Student: The target is an Enterococcus DUF3013 family protein: MKTNMLTYLDEALTKKIPDYDVALDWDTKNHTIEIILRLFAENKEKLAIDDAAGVESEEEIIEFEDGILLFNPQKSKFAEDDYLAVLPYEGKKGMSKAMLDGLVDYLKDVLDKGQSDLLDFLTDESAAVFELTFDNDVLFALMNSYKTKDGDNYIPYPAY
The starting binder is a nanobody: QVQLQESGGGLVQPGGSLRLSCAASGTRFRRNPTGWYRQAPGKERELVASITRSGRLDYAESVEGRFTISRDNVKNTLYLQMNSLKPEDTAMYYCRDRFKRSWGQGTQVTVSS

Computed backbone of the complex, before any changes:
């Protein structure tokens, strides 16, 4: 089995983040891989927390979605505002193993904090906003910690 | 912080049309449910139209057939096209993301002869 960004991420996410719904979407036409993050929480108190949408104010399970986009600077088209974060890869060479390892480790922290924040938002009406937090400086620090372990090895972009 | 900005309101005669826009930072309209609300003076705020992640649309009975909610996922903008406006549509209009409790300033729609 050939290791590429898809197979590497799938294995790493399954191993390190088994408790969260994290999916990969490969857009071969736009040359992107999206890491789709979903959080779920019970609406135990049946609060009209969002009454606004008319669809979800009394649901038993509340779902939130966000995403991380891995893109080709030469080929991909997208709106940055549509993603929690966007990270470039280097064409067929793909992305460094250190960056992928740092990203997976960081996503665990992002989702752990996000799950806690979502529950706080659903149970505290004074909480004005729920959103995930993604800080590139934290990601790069984690990536740098993996450079000593993983070296400068790259994981290639998938071929069809 | 909530960074919602409603625009497109104004004064219009009965039977007229307006298109409201909602631009947001920190809201990803294609990912989570969003909607439009309105509040007339002395009345409770009410849902006007909503759109889900999958694109399912819902409308208040009083506006069905006259108003259309839509979104542009590229521009990250939510719209409300209001046709055949009536005096009872006069209100402050707000957009809202499910995960943002605070309301923006809104945009005033006034329908008068």
């Amino acid at each position: 089995m050939k290791t590429n960004m898809l197979t590497y991420l799938d294995e790493a996410l399954t191993k390190k983040i088994p408790d969260y719904d994290v999916a990969l979407d490969w857009d071969t036409k736009n040359h992107t891989i999206e890491i789709i993050l979903r959080l779920f929480a019970e609406n135990k108190e049946k609060l009209a927390i969002d009454d606004a949408a008319g669809v979800e104010s009394e649901e038993e399970i509340i779902e939130f979605e966000d995403g991380i986009l891995l893109f080709n600077p030469q080929k991909s088209k997208f709106a940055e505002d549509d993603y929690l974060a966007v990270l470039p890869y280097e064409g067929k060479k793909g992305m460094s193993k250190a960056m992928l390892d740092g990203l997976v480790d960081y996503l665990k922290d992002v989702l752990d904090k996000g799950q806690s924040d979502l529950l706080d938002f659903l149970t505290d009406e004074s909480a004005a906003v729920f959103e995930l937090t993604f800080d590139n400086d934290v990601l790069f620090a984690l990536m740098n910690s993996y450079k000593t372990k993983d070296g400068d090895n790259y994981i290639p972009y998938p071929a069809y | 912080q909530v960074q919602l900005q409603e625009s497109g309101g104004g004064l219009v005669q009965p039977g007229g049309s307006l298109r409201l826009s909602c631009a947001a930072s920190g809201t990803r309209f294609r990912r989570n449910p969003t909607g439009w609300y309105r509040q007339a003076p002395g009345k409770e705020r009410e849902l006007v139209a909503s759109i889900t992640r999958s694109g399912r649309l819902d409308y208040a009975e009083s506006v069905e057939g006259r108003f259309t909610i839509s979104r542009d996922n590229v521009k990250n903008t939510l719209y409300l096209q209001m046709n055949s406006l009536k005096p009872e549509d006069t209100a402050m209009y707000y957009c809202r993301d499910r995960f943002k409790r605070s309301w923006g300033q809104g945009t005033q729609v006034t329908v008068s002869s």
How does it sit?

Tutor: Structures and binding effects here are predictions from modelled interfaces, not measurements. Numbering is sequential along each chain. Arginines in the binder's CDR1 and CDR2 face the target's acidic E34, E63, E65, D66 and D82. In CDR3, F99 rests on a hydrophobic patch around target F64 and F130.

Student: Would R53→Y + R101→M be a gain or a loss?

Tutor: A large predicted loss. In the parent, binder R53 forms salt bridges with target E63 and E65, while R101 hydrogen-bonds to the backbone of F121, A127 and A128. The candidate has no reliable pose, and neither mutation can be blamed alone.

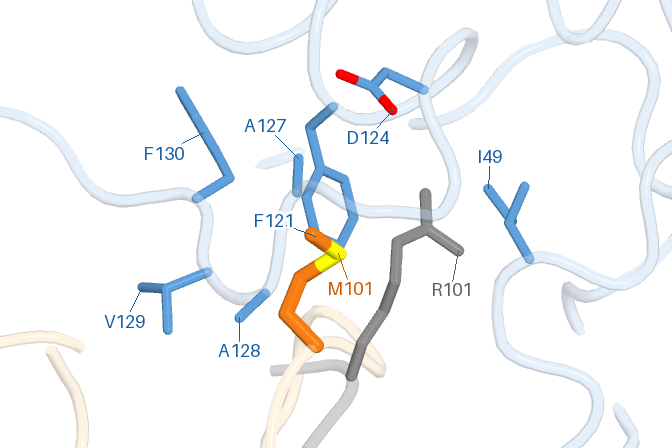
R101→M overlaid on the parent's pose near F121 and A128, with the old side chain gray, the new orange and target residues blue. Dashes in these pictures mark polar contacts in a single prediction; a bond that most other predictions lack is treated as absent in the text.

Student: What is the expected effect of F99→R?

Tutor: Weaker binding is expected. Arginine keeps target F64 and F130 but loses I62, L118 and F121, and the pose shifts. A charge probably suits this greasy patch poorly.

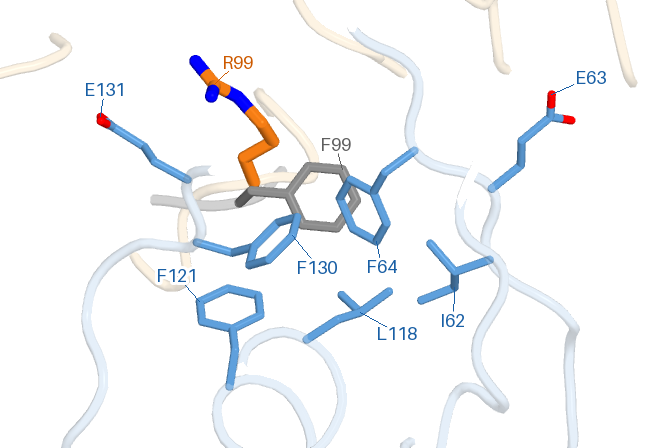
F99→R beside target F64, F121 and F130.

Student: Describe P33→R + R101→S.

Tutor: Decline, predicted to be steep. Binder P33, in CDR1, has no stable contact to lose, and serine probably cannot match R101's reach. No dependable pose emerges. Both unposed candidates replace R101, which suggests, without proving, that it matters.

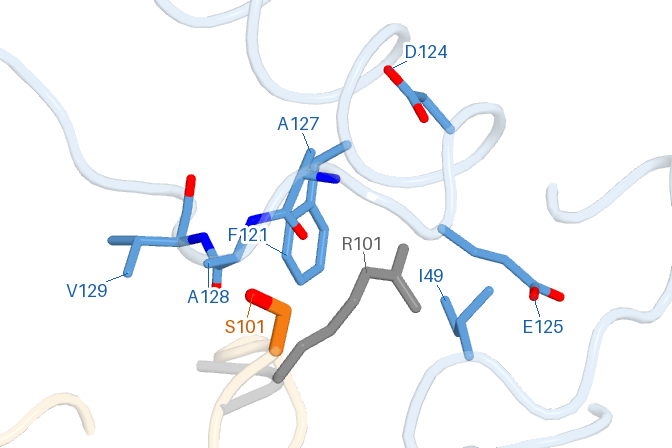
R101→S overlaid on the parent's pose near target F121, A127 and A128.

Student: Is the effect of K100→M positive, negative or null?

Tutor: Roughly null, as modelled. Methionine still lies against target V129 but drops a hydrogen bond to F130's backbone. Lysine's charge seems dispensable at this CDR3 position.

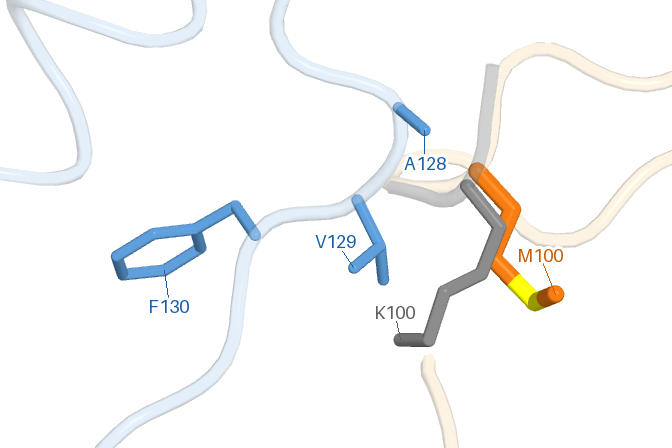
K100→M beside target V129 and F130.

Student: How does R98→Y rank against the parent?

Tutor: About level in the predictions. This CDR3 residue trades a salt bridge with target E59 for packing on I49 and I62 in a shifted pose, perhaps an even exchange.

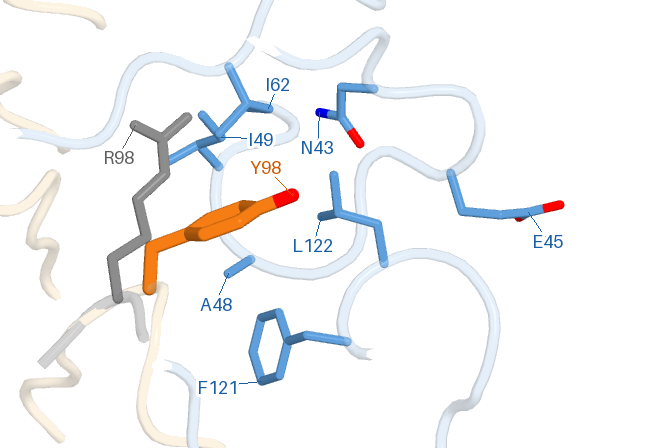
R98→Y beside target I49 and I62.

Student: Estimate whether S102→D improves, impairs or maintains binding.

Tutor: It likely maintains predicted binding. Either side chain only grazes target A128 from the edge of CDR3.

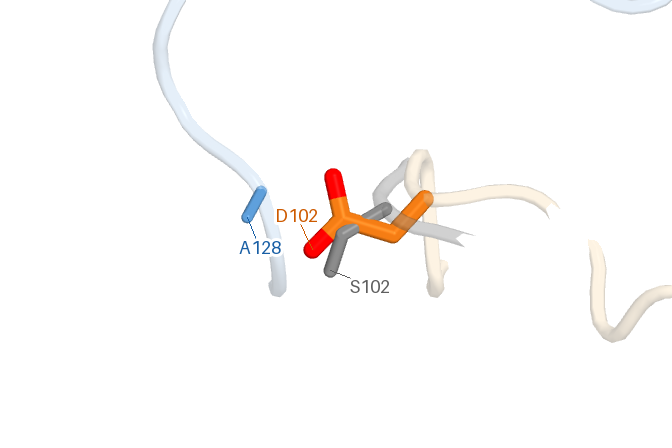
S102→D beside target A128.

Student: Is R53→G a gain or a loss?

Tutor: A predicted gain, making this the new parent. Glycine gives up the salt bridges to target E63 and E65, but also removes a positive charge near target R38. The pose shifts and binder F99 reaches E63. Relief from repulsion or crowding may outweigh the lost bridges.

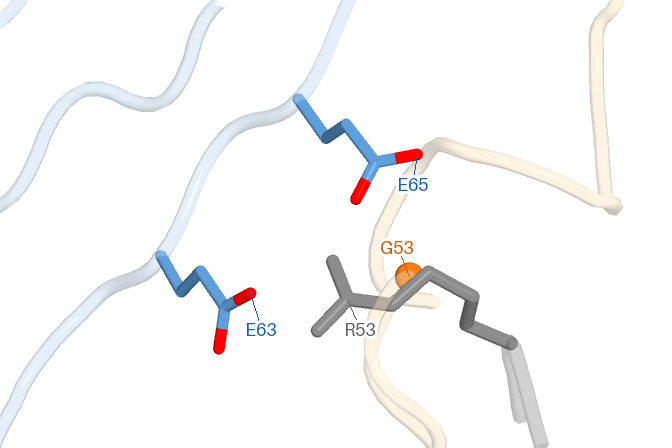
R53→G beside target E63 and E65.

Student: What should I expect from R28→Y?

Tutor: Diminished binding, by prediction. Binder R28 pairs with target D66 and packs against D81 and D82, whereas tyrosine merely brushes D82. The pose moves, and binder R30 swaps D82 for E34. This acidic corner seems to prefer a cation.

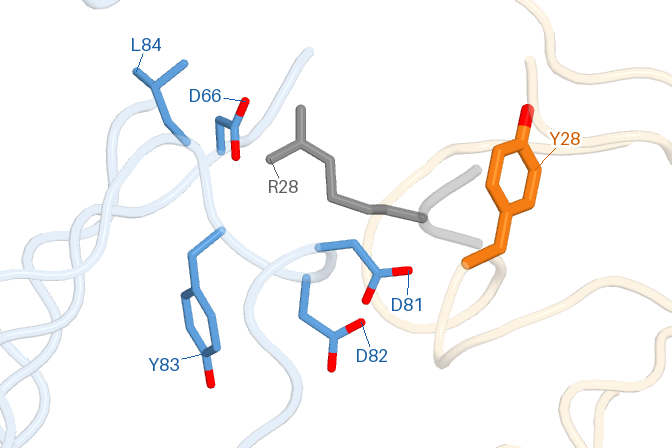
R28→Y beside target D66, D81 and D82.

Student: A verdict on R31→Q?

Tutor: Decline, as computed. Binder R31 bridges target E34 and E65, packs on D66 and Y83, and hydrogen-bonds to D82's backbone. Neutral glutamine only skims E65 and D66 in a shifted pose, suggesting that charge or reach matters.

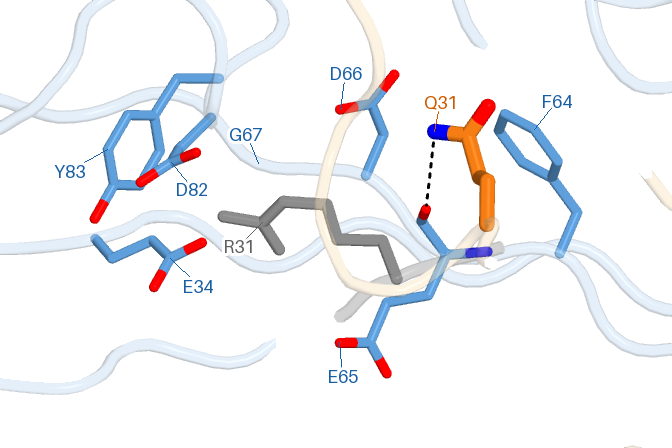
R31→Q beside target E34, E65 and D66.

Student: Is R31→K + T52→A positive, negative or null?

Tutor: Negative for predicted affinity. Lysine keeps the salt bridges but loses the packing and backbone bond. Position 52, in CDR2, has no lasting contact as threonine or alanine. Arginine's flat, hydrogen-bonding tip may offer more than charge, though the pair leaves that uncertain.

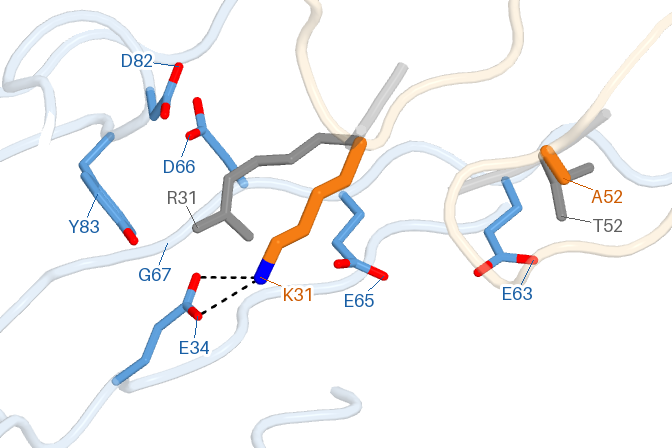
R31→K + T52→A with target E34, E65 and D82.

Student: Where does T52→Y + F99→L rank?

Tutor: Above the parent in predicted binding, so both carry forward. Tyrosine reaches across to hydrogen-bond with target E60 and lie on I62 and E63. Leucine keeps F64, F121 and F130 but releases I62, E63 and L118. The pose shifts, bringing binder D58 near the like-charged E60. Tyrosine's new contacts could explain the gain, but neither mutation is tested alone.

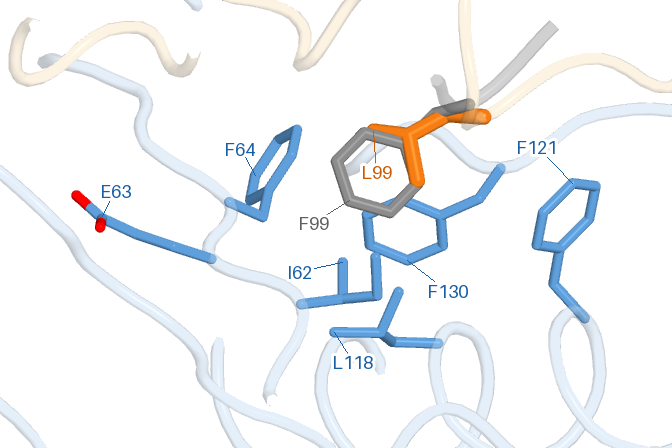
F99→L beside target F64, F121 and F130.

Student: Does S54→Y + K100→S improve, impair or maintain binding?

Tutor: The models suggest it impairs binding. In CDR2, tyrosine keeps S54's hydrogen bond to target E63 and adds packing, but binder Y52 and R56 lose their bonds to E60 and I61. Serine at 100 retains only glancing contact with V129 and its surroundings. Either mutation could be responsible.

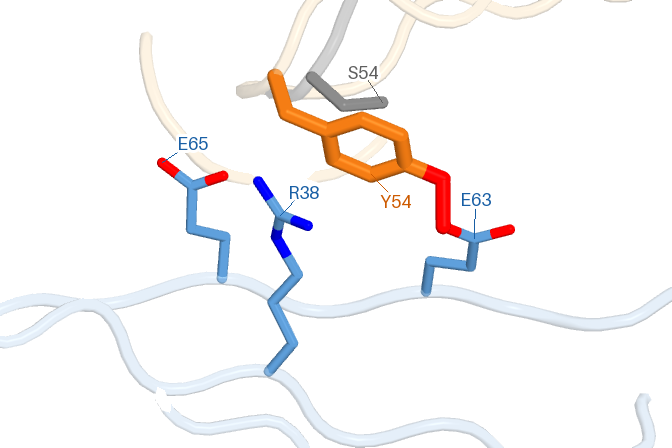
S54→Y beside target R38 and E63.

Student: Would R30→K + L99→V be a gain or a loss?

Tutor: A computed gain, and this becomes the parent. Lysine preserves the salt bridge and packing with target D82. Valine lets go of F121 but keeps F64 and F130, including the backbone bond to F130. Binder P33 and R98 now touch I62, and S54 adds a backbone bond to E63. A smaller residue at 99 may let the loops settle closer, though the credit cannot be divided.

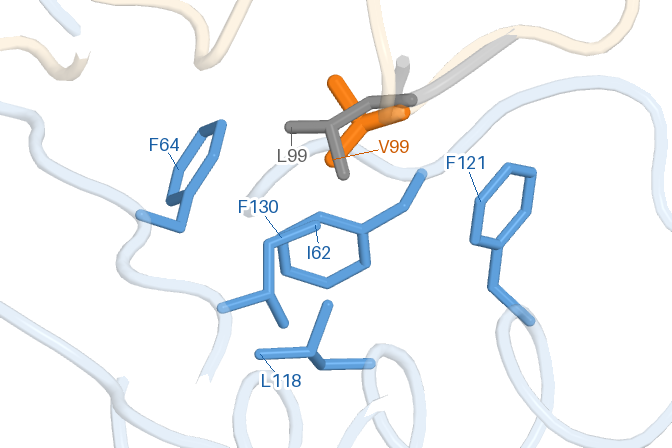
L99→V beside target F64, F121 and F130.

Student: What is the expected effect of G53→R?

Tutor: Binding is expected to fall sharply. Glycine hardly meets target E63 and E65, while arginine forms salt bridges with E34 and E65. However, binder R31 loses its bridge to E34 and turns toward D66 and Y83, and R28 loses its bond to D82's backbone. The arginines may be competing for the same acids.

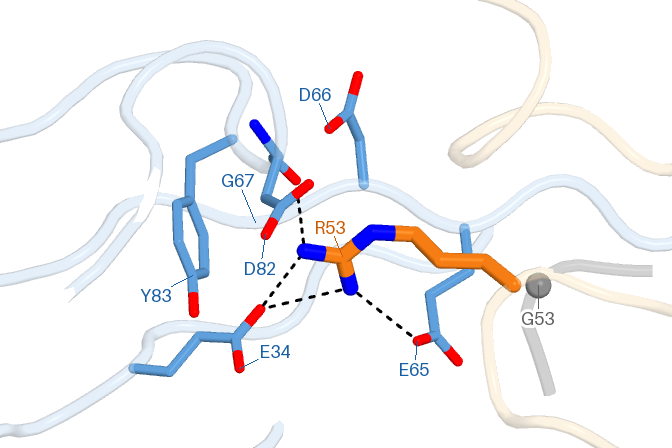
G53→R beside target E34 and E65.

Student: Sum up S54→T.

Tutor: Decline, according to the models. Threonine still hydrogen-bonds to target E63 and now presses on R38, but serine's backbone bond to E63 is gone. The extra methyl may crowd the site.

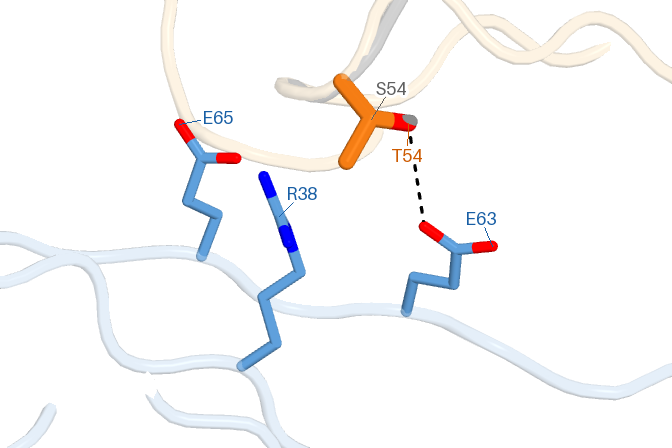
S54→T beside target R38 and E63.

Student: Is S54→Y alone positive, negative or null?

Tutor: Strongly negative, as predicted. Tyrosine likewise meets target R38 and keeps one kind of bond to E63 while losing the one from its backbone. Binder R28 also releases D82's backbone. The steeper fall with a larger side chain fits a shortage of room.

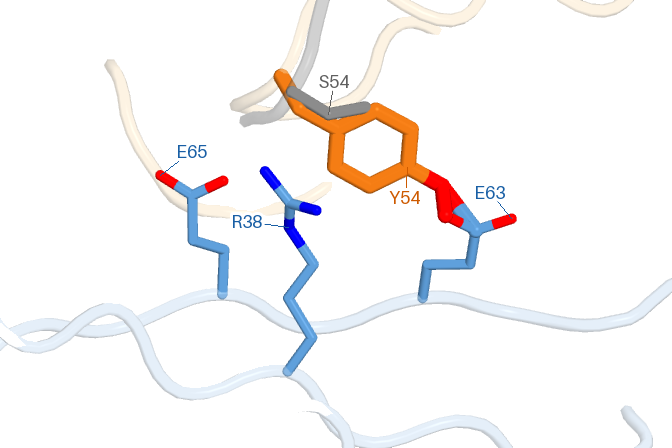
S54→Y beside target R38, E63 and E65.

Student: Which design comes out best overall?

Tutor: The one carrying R30→K + T52→Y + R53→G + F99→V, which has a confidently modelled interface and far better predicted binding than the start.
Its sequence is: QVQLQESGGGLVQPGGSLRLSCAASGTRFKRNPTGWYRQAPGKERELVASIYGSGRLDYAESVEGRFTISRDNVKNTLYLQMNSLKPEDTAMYYCRDRVKRSWGQGTQVTVSS

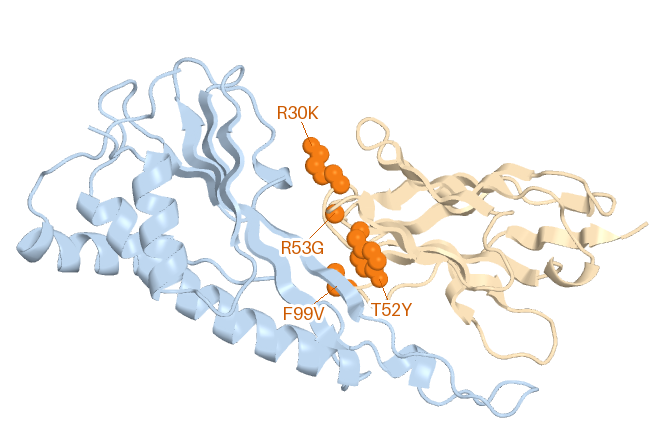
The final complex, with the target pale blue, the binder pale orange and the changed side chains as orange spheres.

Student: So what does this target want from a binder?

Tutor: The predictions favor a positively charged CDR1: arginines at 28 and 31 against target D66, E34 and E65, with lysine or arginine at 30 against D82. In CDR2 they favor glycine at 53 and serine at 54, beside E63. In CDR3 they favor a nonpolar residue at 99 against F64 and F130, and probably R101 to hold the backbone around A127. Y52, reaching E60 and I62, and the small V99 belong to the best design, though each arrives with a partner mutation. Positions 98, 100 and 102 tolerate the single changes tried.

The models argue against removing arginine from 28 or 31, placing it at 53 or 99, or adding bulk at 54. Even on this acidic surface, another salt bridge can accompany weaker predicted binding when neighboring contacts are displaced.